The target is a flavodoxin-like domain-containing protein from Bacillota.

Target sequence: MSDVLCIYYSRTGHTKKAMEEVAAALGAELLELSDGIDRSGALGAFRSGLDAMRKNCQPLRAFQTERALGDYQLVIVGTPVWAGRCSSVVRSFLRQYGKKLRQAAYLITRGSEDKCEEVYGQMDLYTPCGHQAAVSLRSGSVGYAFWQEEFLRQVRELLGQ

Starting minibinder: VSEERVRYIISESEQLVEVLEEIAEVIDERYKPSVRLRISMYKAVLAEGGPELKNAKYEAALAVSNKFIAYVFP

Computed backbone of the complex, before any changes:
């Protein structure tokens, strides 16, 4: 059983790819969240942005982790940035389960040059333990590999690795 | 451009206008002009015009929207 859980939502696969890479590097458990809503295409993107601006949340589809959420040494939460906020799917997760996390770290993915680092503090509002590490990645950017490796270095330090 | 493609474009543009108008109500003031631009572009798709013109307008509106989406709603 892994001591680290990588849990995420991804609309277009960018968050999924980044979280898969991180989980593989750490030997971590990997789990994708869903609320069952179709968010494909431009219409899905704008509806997702509107939901994020309104801080709307929908019930999560059932999911199972190998351990109780509070038993992981670290839970890494991955989300795309929607309208300067985490996805509504990740918001639902943190609202319902954030208080159970022993330690957390955040991985956010963005489409813009703005790193959107204010999102970390917003996620902390639902996550009483706060975050011990965080990274903002832009798919296809020259800094992607560097910042992801720096994040992994920080996480390994947290884990005593 | 098929009749099926034209019906798809019309239906999508109608829904995009609707959701973008809701976004304009709640989005930060600095982005409202950009949202209104996109509303006008999708309304132009819905305006009078043949299938090829509608498809060209839709593709242009989509390209502009994708840049905005990547910035605001990735």
């Amino acid at each position: 059983m892994s001591d680290v859980l990588c849990i995420y939502y991804s609309r277009t696969g960018h968050t999924k790819k980044a979280m898969e890479e991180v989980a593989a590097a750490l030997g971590a458990e990997l789990l994708e969240l869903s609320d069952g809503i179709d968010r494909s295409g431009a219409l899905g993107a704008f509806r997702s942005g509107l939901d994020a601006m309104r801080k709307n949340c929908q019930p999560l589809r059932a999911f199972q982790t190998e351990r109780a959420l509070g038993d992981y040494q670290l839970v890494i939460v991955g989300t795309p940035v929607w309208a300067g906020r985490c996805s509504s799917v990740v918001r639902s997760f943190l609202r319902q389960y954030g208080k159970k996390l022993r330690q957390a770290a955040y991985l956010i993915t963005r489409g813009s040059e703005d790193k959107c680092e204010e999102v970390y503090g917003q996620m902390d509002l639902y996550t009483p333990c706060g975050h011990q590490a965080a990274v903002s990645l832009r798919s296809g950017s020259v800094g992607y590999a560097f910042w992801q490796e720096e994040f992994l270095r920080q996480v390994r330090e947290l884990l005593g690795q | 451009v098929s009749e099926e493609r034209v019906r798809y474009i019309i239906s999508e543009s109608e829904q995009l206008v609707e959701v973008l108008e809701e976004i304009a109500e709640v989005i930060d003031e600095r982005y409202k002009p950009s949202v209104r631009l996109r509303i006008s572009m999708y309304k132009a798709v819905l305006a009078e015009g043949g299938p090829e013109l509608k498809n060209a307008k839709y593709e242009a509106a989509l390209a502009v929207s994708n840049k905005f989406i990547a910035y605001v709603f990735p």

All the structures and binding outcomes here were predicted by a model, and none was measured.

The first candidate carried Gln15→Glu and Ile23→Trp in the binder's first helix and Ile69→Met in its third, and it ranked far worse than the start. Gln15 had hydrogen-bonded to the target's Arg47; glutamate lost that bond despite its complementary charge. Trp23 added contact with target Gly49 and a hydrogen bond to the backbone of target Phe46, but the binder's Phe73 lost touch with Phe46. The bulky indole may have crowded it out.

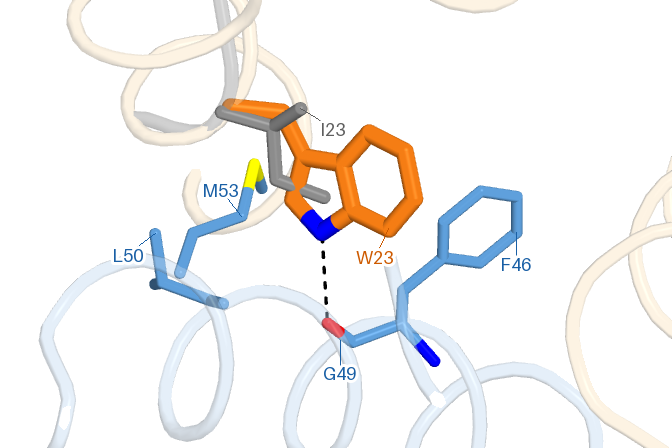
Ile23→Trp beside target Phe46, Gly49, Leu50 and Met53, with the old side chain gray, the new one orange and target residues blue. The close-ups each come from a single predicted structure, whose polar contacts are dashed; the discussion ignores those that don't recur across predictions.

Next came Ile23→Phe, Val26→Ile and Ala70→Arg, which scored below the start. Phe23 newly reached target Gly49 and Ile26 reached target Leu50, while position 70 stayed peripheral. The binder's Leu16, however, came away from target Phe46. Larger hydrophobic side chains may have gained contact at one end of the helix at the other's expense.

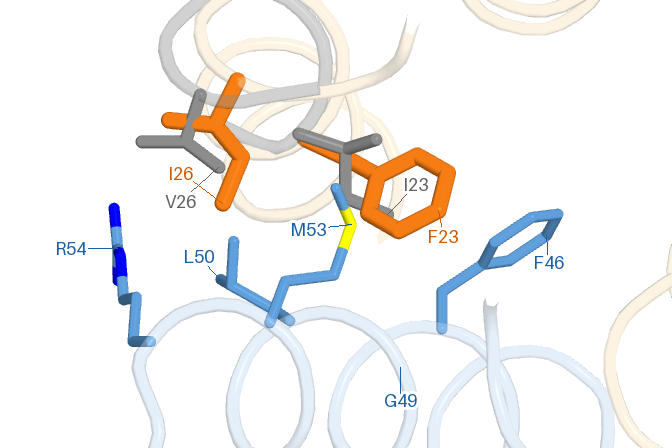
Ile23→Phe and Val26→Ile with target Phe46, Gly49, Leu50, Met53 and Arg54.

With Ser65→Phe and Phe68→Tyr, the modelled interface deteriorated sharply. Both original residues had rested against target Phe46 from the third helix. The variant could not be placed reliably, so crowding by the added ring or hydroxyl is only a guess.

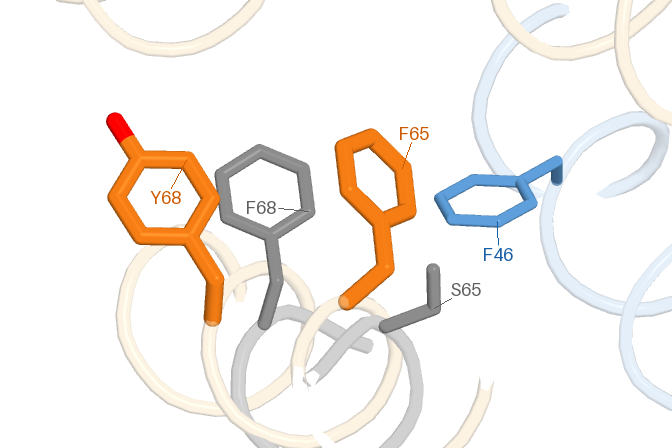
Ser65→Phe and Phe68→Tyr near target Phe46, overlaid on the earlier design's pose.

Glu18→Gln with Tyr71→Asn ranked better, and this candidate became the incumbent, the design on which further mutations were made. Position 18 had no stable target contact before or after. Tyr71 had leaned on target Ser112, whereas the smaller asparagine only grazed that loop. Meanwhile the binder's tail engaged target Trp82, through packing by Phe73 and a backbone hydrogen bond from Pro74. Removing the tyrosine ring may have let the tail settle, though neither mutation was tried alone.

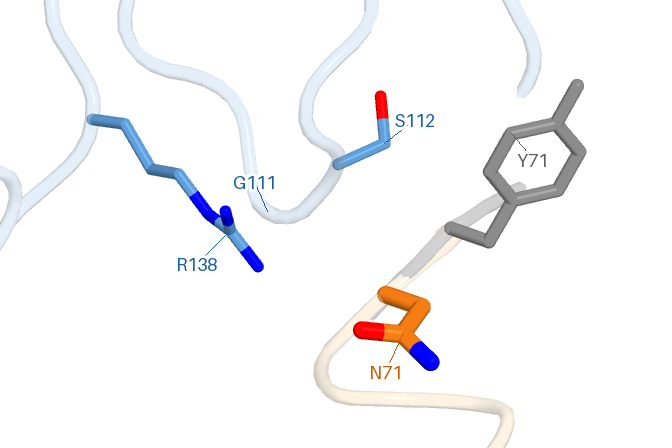
Tyr71→Asn with target Gly111, Ser112 and Arg138.

Glu12→Phe and Pro74→Asp together scored below the new incumbent. Phe12 firmed up a marginal contact with target Leu43. At the tail, Asp74 formed a salt bridge with target Arg11 and a hydrogen bond to target Thr12, but proline's bond to Trp82 vanished, and the binder's Phe73 let go of target Arg11, Met53 and Trp82. The new polar contacts apparently did not repay those losses.

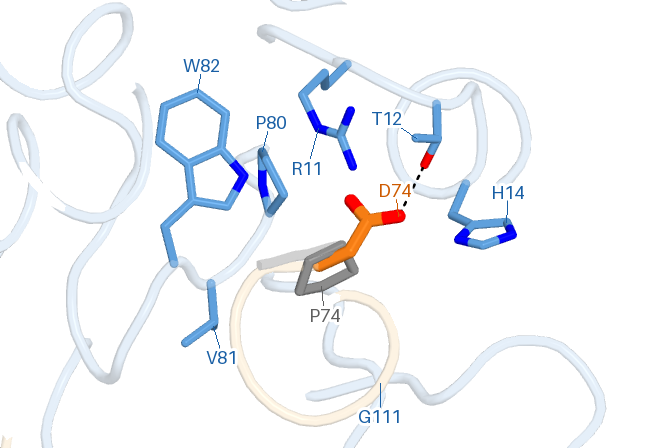
Pro74→Asp among target residues including Arg11, Thr12 and Trp82.

A candidate with Gln15→Trp and Ser65→Thr ranked far worse. Thr65 still met target Phe46 and Trp15 still met target Leu43, but the hydrogen bond to Arg47 was gone. The binder's Leu16 also lost target Ala42 and Leu43, and its Val19 lost Arg47, suggesting that added bulk had disturbed the seating of the first helix.

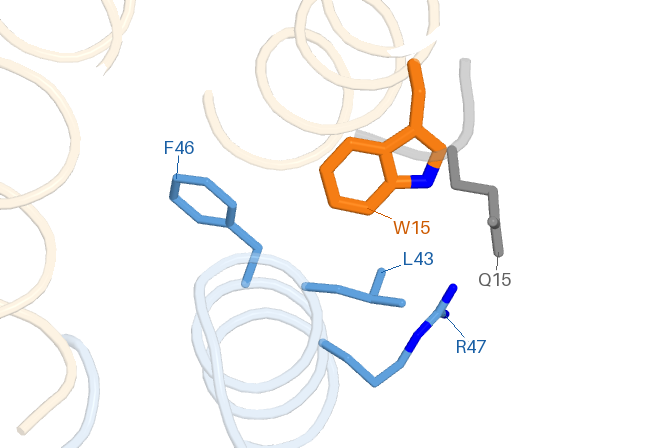
Gln15→Trp with target Leu43, Phe46 and Arg47.

Under Gln15→Met and Asn66→Ser, the modelled interface deteriorated. Position 66 gave up only a glancing contact with target Ala42. Methionine, similar in size to glutamine, stayed against target Leu43 but had no amide to accept a hydrogen bond from Arg47, which seems the likelier cost.

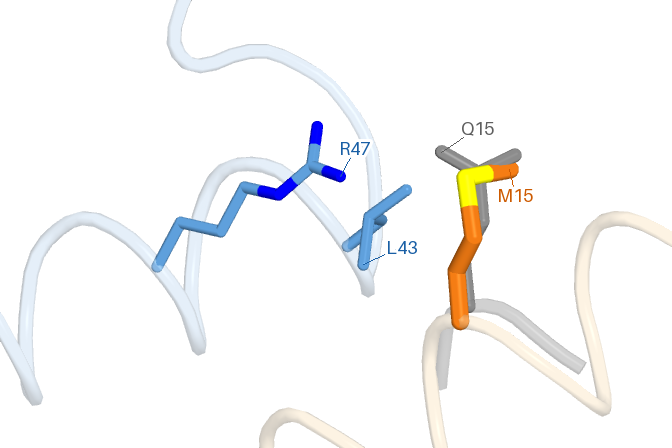
Gln15→Met with target Leu43 and Arg47.

Arg30→Lys, Val64→Ile and Asn71→Glu came next; the modelled interface improved, and all three were carried forward. Position 30, in the second helix, still only brushed target Asp114, and position 64 still had no stable target contact. Glu71 rested against target Ser112, where asparagine had hardly reached. A longer polar side chain may suit that edge, but its effect cannot be separated from the other mutations.

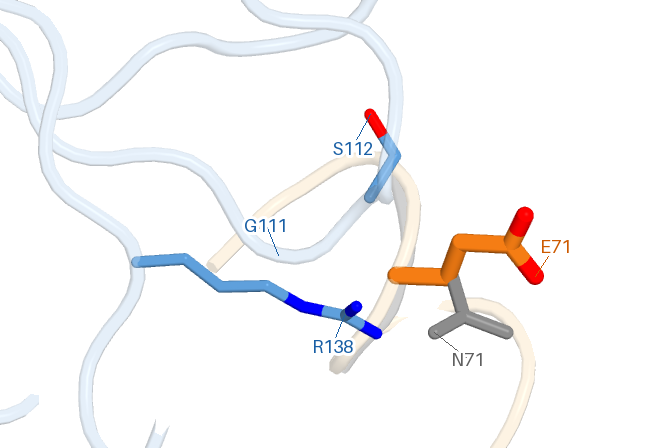
Asn71→Glu with target Gly111, Ser112 and Arg138.

The combination of Gln15→Asp, Ile23→Leu and Asn66→Tyr scored far below this incumbent. No dependable binding arrangement emerged. Aspartate is shorter than the glutamine that had reached target Arg47, leucine branches differently from the isoleucine that had fitted against target Phe46, Leu50 and Met53, and tyrosine adds bulk near target Ala42. Any of these could have mattered.

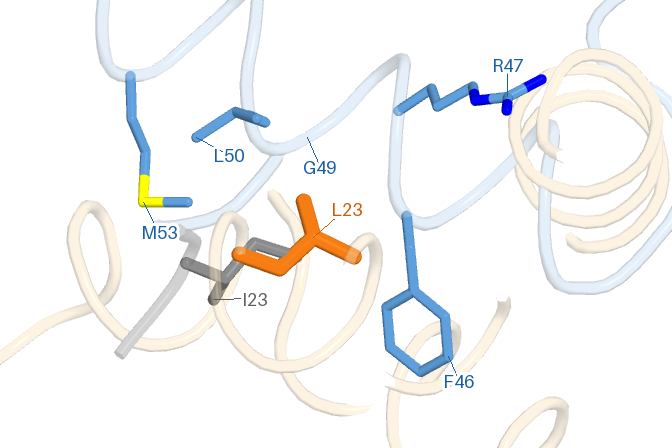
Ile23→Leu overlaid on the earlier design's pose, with target Phe46, Arg47, Gly49, Leu50 and Met53.

Pairing Val19→Ser with Phe68→Asn made the modelled interface deteriorate severely. Valine and phenylalanine had both covered target Phe46, and valine had also touched target Arg47. The binder's position became uncertain, plausibly because small polar side chains are poor partners for an aromatic ring.

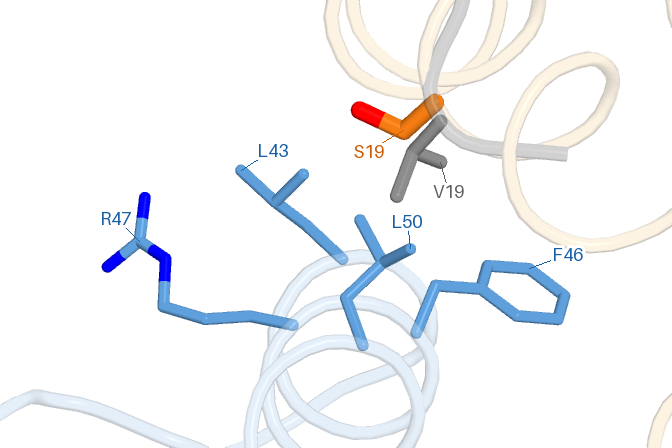
Val19→Ser with target Leu43, Phe46, Arg47 and Leu50.

Gln15→Tyr with Glu71→Phe ranked far worse. Aromatic rings replaced the polar partners of target Arg47 and Ser112. The model found no convincing placement, so there were no new contacts to read, although the result echoed earlier candidates lacking Gln15.

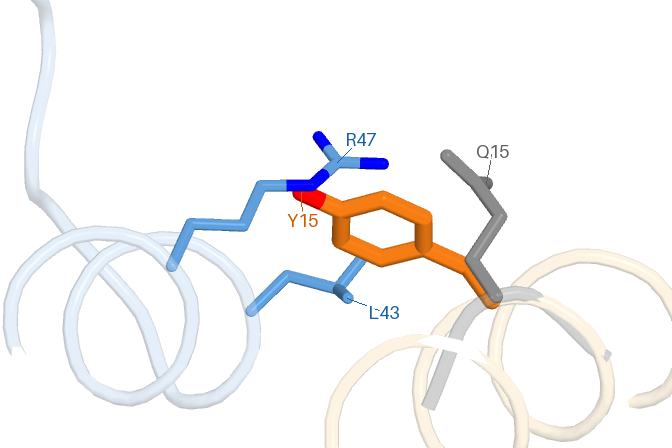
Gln15→Tyr near target Leu43 and Arg47, superimposed on the earlier design's pose.

Then came Leu20→Ala, Ile23→Met and Glu71→Thr, scoring far below the incumbent. Leu20 and Ile23 had both pressed on target Phe46, and Glu71 on target Ser112. The variant's docking was unresolved; alanine may have left a gap that flexible methionine could not fill.

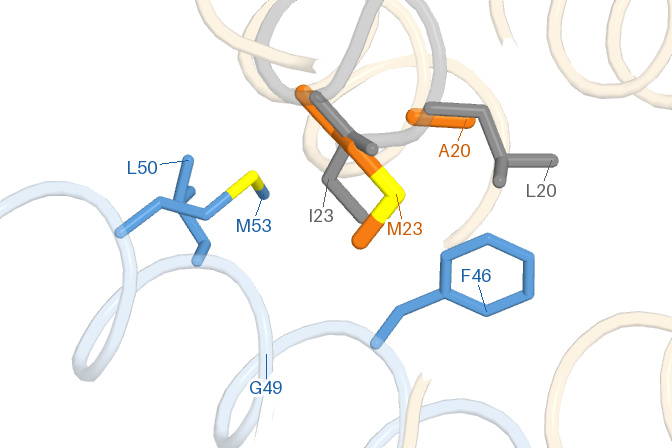
Ile23→Met and Leu20→Ala with target Phe46, Gly49, Leu50 and Met53.

Another candidate joined Ser65→Phe to Glu71→Tyr and ranked far worse, again without a trustworthy complex. Tyrosine at 71 had been compatible with a defined interface in the starting design. Suspicion therefore fell more on Phe65, which for a second time put a large ring where a small serine had met target Phe46.

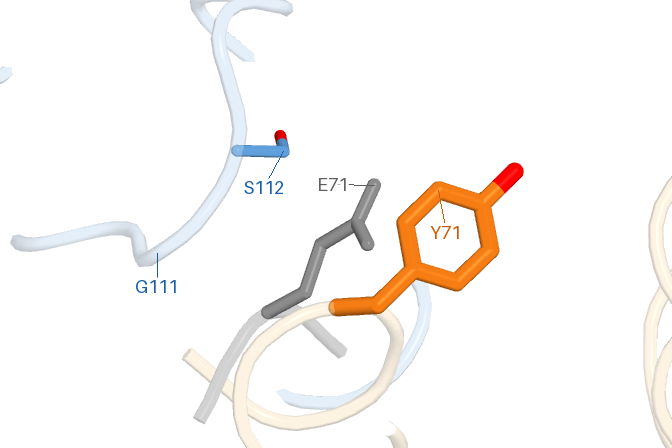
Glu71→Tyr near target Gly111 and Ser112, laid over the earlier design's pose.

With Glu22→Tyr, Ile23→Met and Pro74→Arg, the modelled interface deteriorated greatly. These mutations removed the charge that had paired with target Arg54, the branched side chain against target Phe46, and the proline beside target Trp82 and Arg110. The predicted complex was too uncertain to show which mattered most.

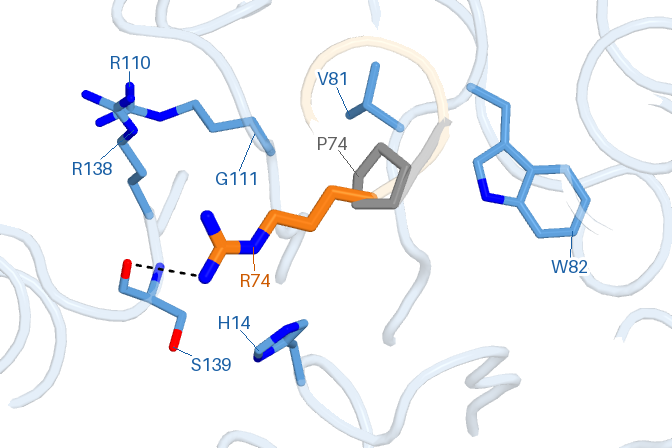
Pro74→Arg among target residues including Trp82, Arg110 and Arg138.

Leu62→Val and Pro74→Ile ranked worse. Position 62 lost a faint contact with target Ala42. Ile74 kept target Arg110 and reached His14, but its backbone hydrogen bond went to target Thr12 instead of Trp82. The binder's Glu71 also lost target Ser112, and its Phe73 lost target Met53. As with aspartate, replacing the rigid proline seemed to rearrange the tail.

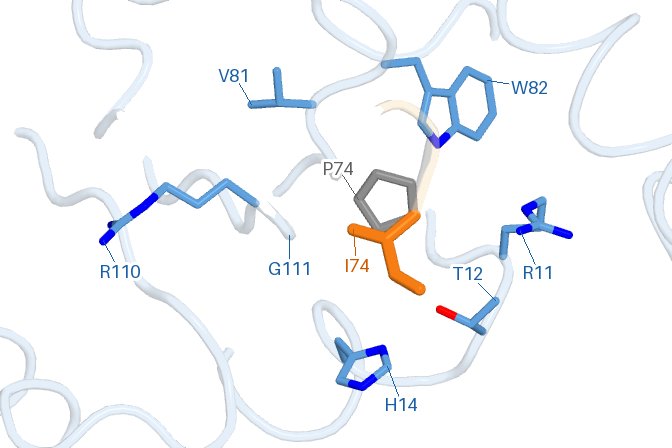
Pro74→Ile among target residues including Thr12, His14, Trp82 and Arg110.

Asn55→Arg, Glu71→Arg and Phe73→Met scored about level with the incumbent, which stayed in place. Position 55 had no stable target contact either way. Arg71 kept target Ser112 and added a hydrogen bond between their backbones. Met73 retained target Phe46 and Gly49 but lost Arg11, Met53, Trp82 and Ala83. Gains and losses may have cancelled, and a negative charge at 71 appeared dispensable.

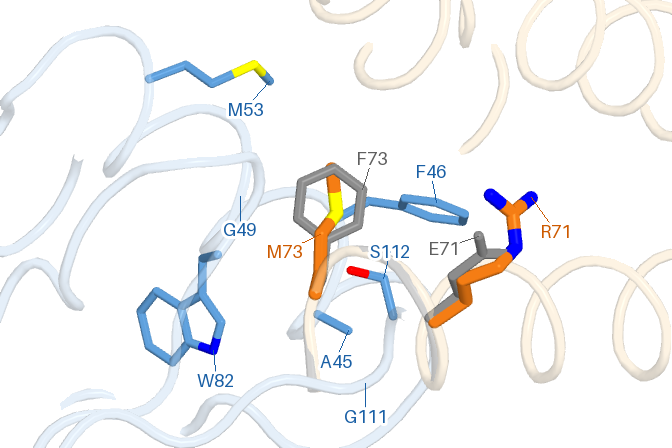
Phe73→Met and Glu71→Arg with target residues including Phe46, Gly49, Met53, Trp82 and Ser112.

Glu12→Trp with Val19→Trp ranked far worse. Both indoles met target Leu43, and Trp19 also touched target Arg47 and Leu50, but it lacked valine's contact with Phe46. The binder's Gln15 lost its hydrogen bond to Arg47, while Leu16 and Glu71 parted from target Ala42 and Ser112, respectively. The large rings probably shifted the binder.

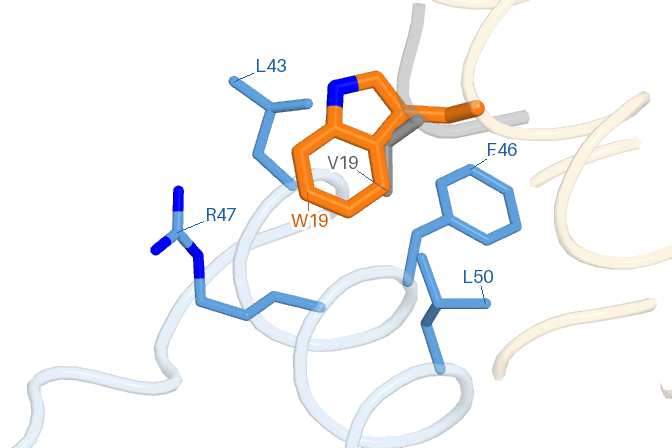
Val19→Trp with target Leu43, Phe46, Arg47 and Leu50.

The best design overall thus carried Glu18→Gln, Arg30→Lys, Val64→Ile and Tyr71→Glu, the last by way of asparagine. It ranked far better than the start, and its interface was predicted with confidence.

Final sequence: VSEERVRYIISESEQLVQVLEEIAEVIDEKYKPSVRLRISMYKAVLAEGGPELKNAKYEAALAISNKFIAEVFP

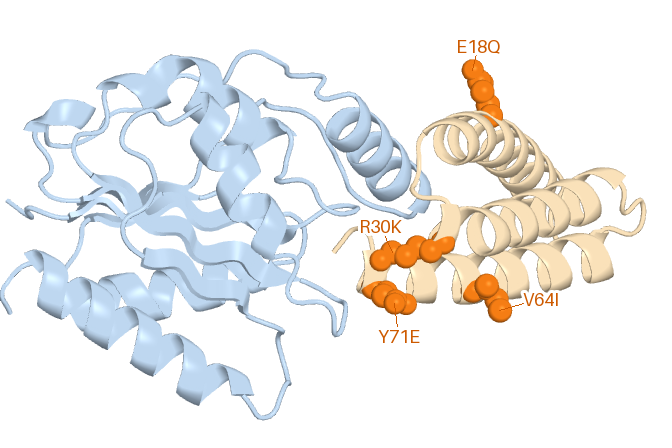
The final complex, with the target pale blue, the binder pale orange and side chains that differ from the start as orange spheres.

What the predictions favored was a close hydrophobic fit around the target helix bearing Phe46, Leu50 and Met53. The binder supplied it with medium-sized aliphatic side chains at Leu16, Val19, Leu20, Ile23, Val26, Ile27 and Ile69, an aromatic Phe68 and a small Ser65. Two polar partners flanked that patch: an amide at 15 for target Arg47 and an acid at 22 for target Arg54.

At the target's loops, the predictions favored a tail held by backbone hydrogen bonds, from binder Val72, Phe73 and Pro74 to target Ala83, Arg11 and Trp82, respectively. That went with a hydrophobic residue at 73, proline at 74 and a long polar side chain at 71, beside target Ser112.

Because mutations always came in groups, these preferences remain inferences. The predictions argued against replacing Gln15 or Pro74, forcing large rings into positions 19, 23 or 65, and making the partners of target Phe46 smaller or more polar. The gains came from leaving that central patch intact and adjusting its surroundings.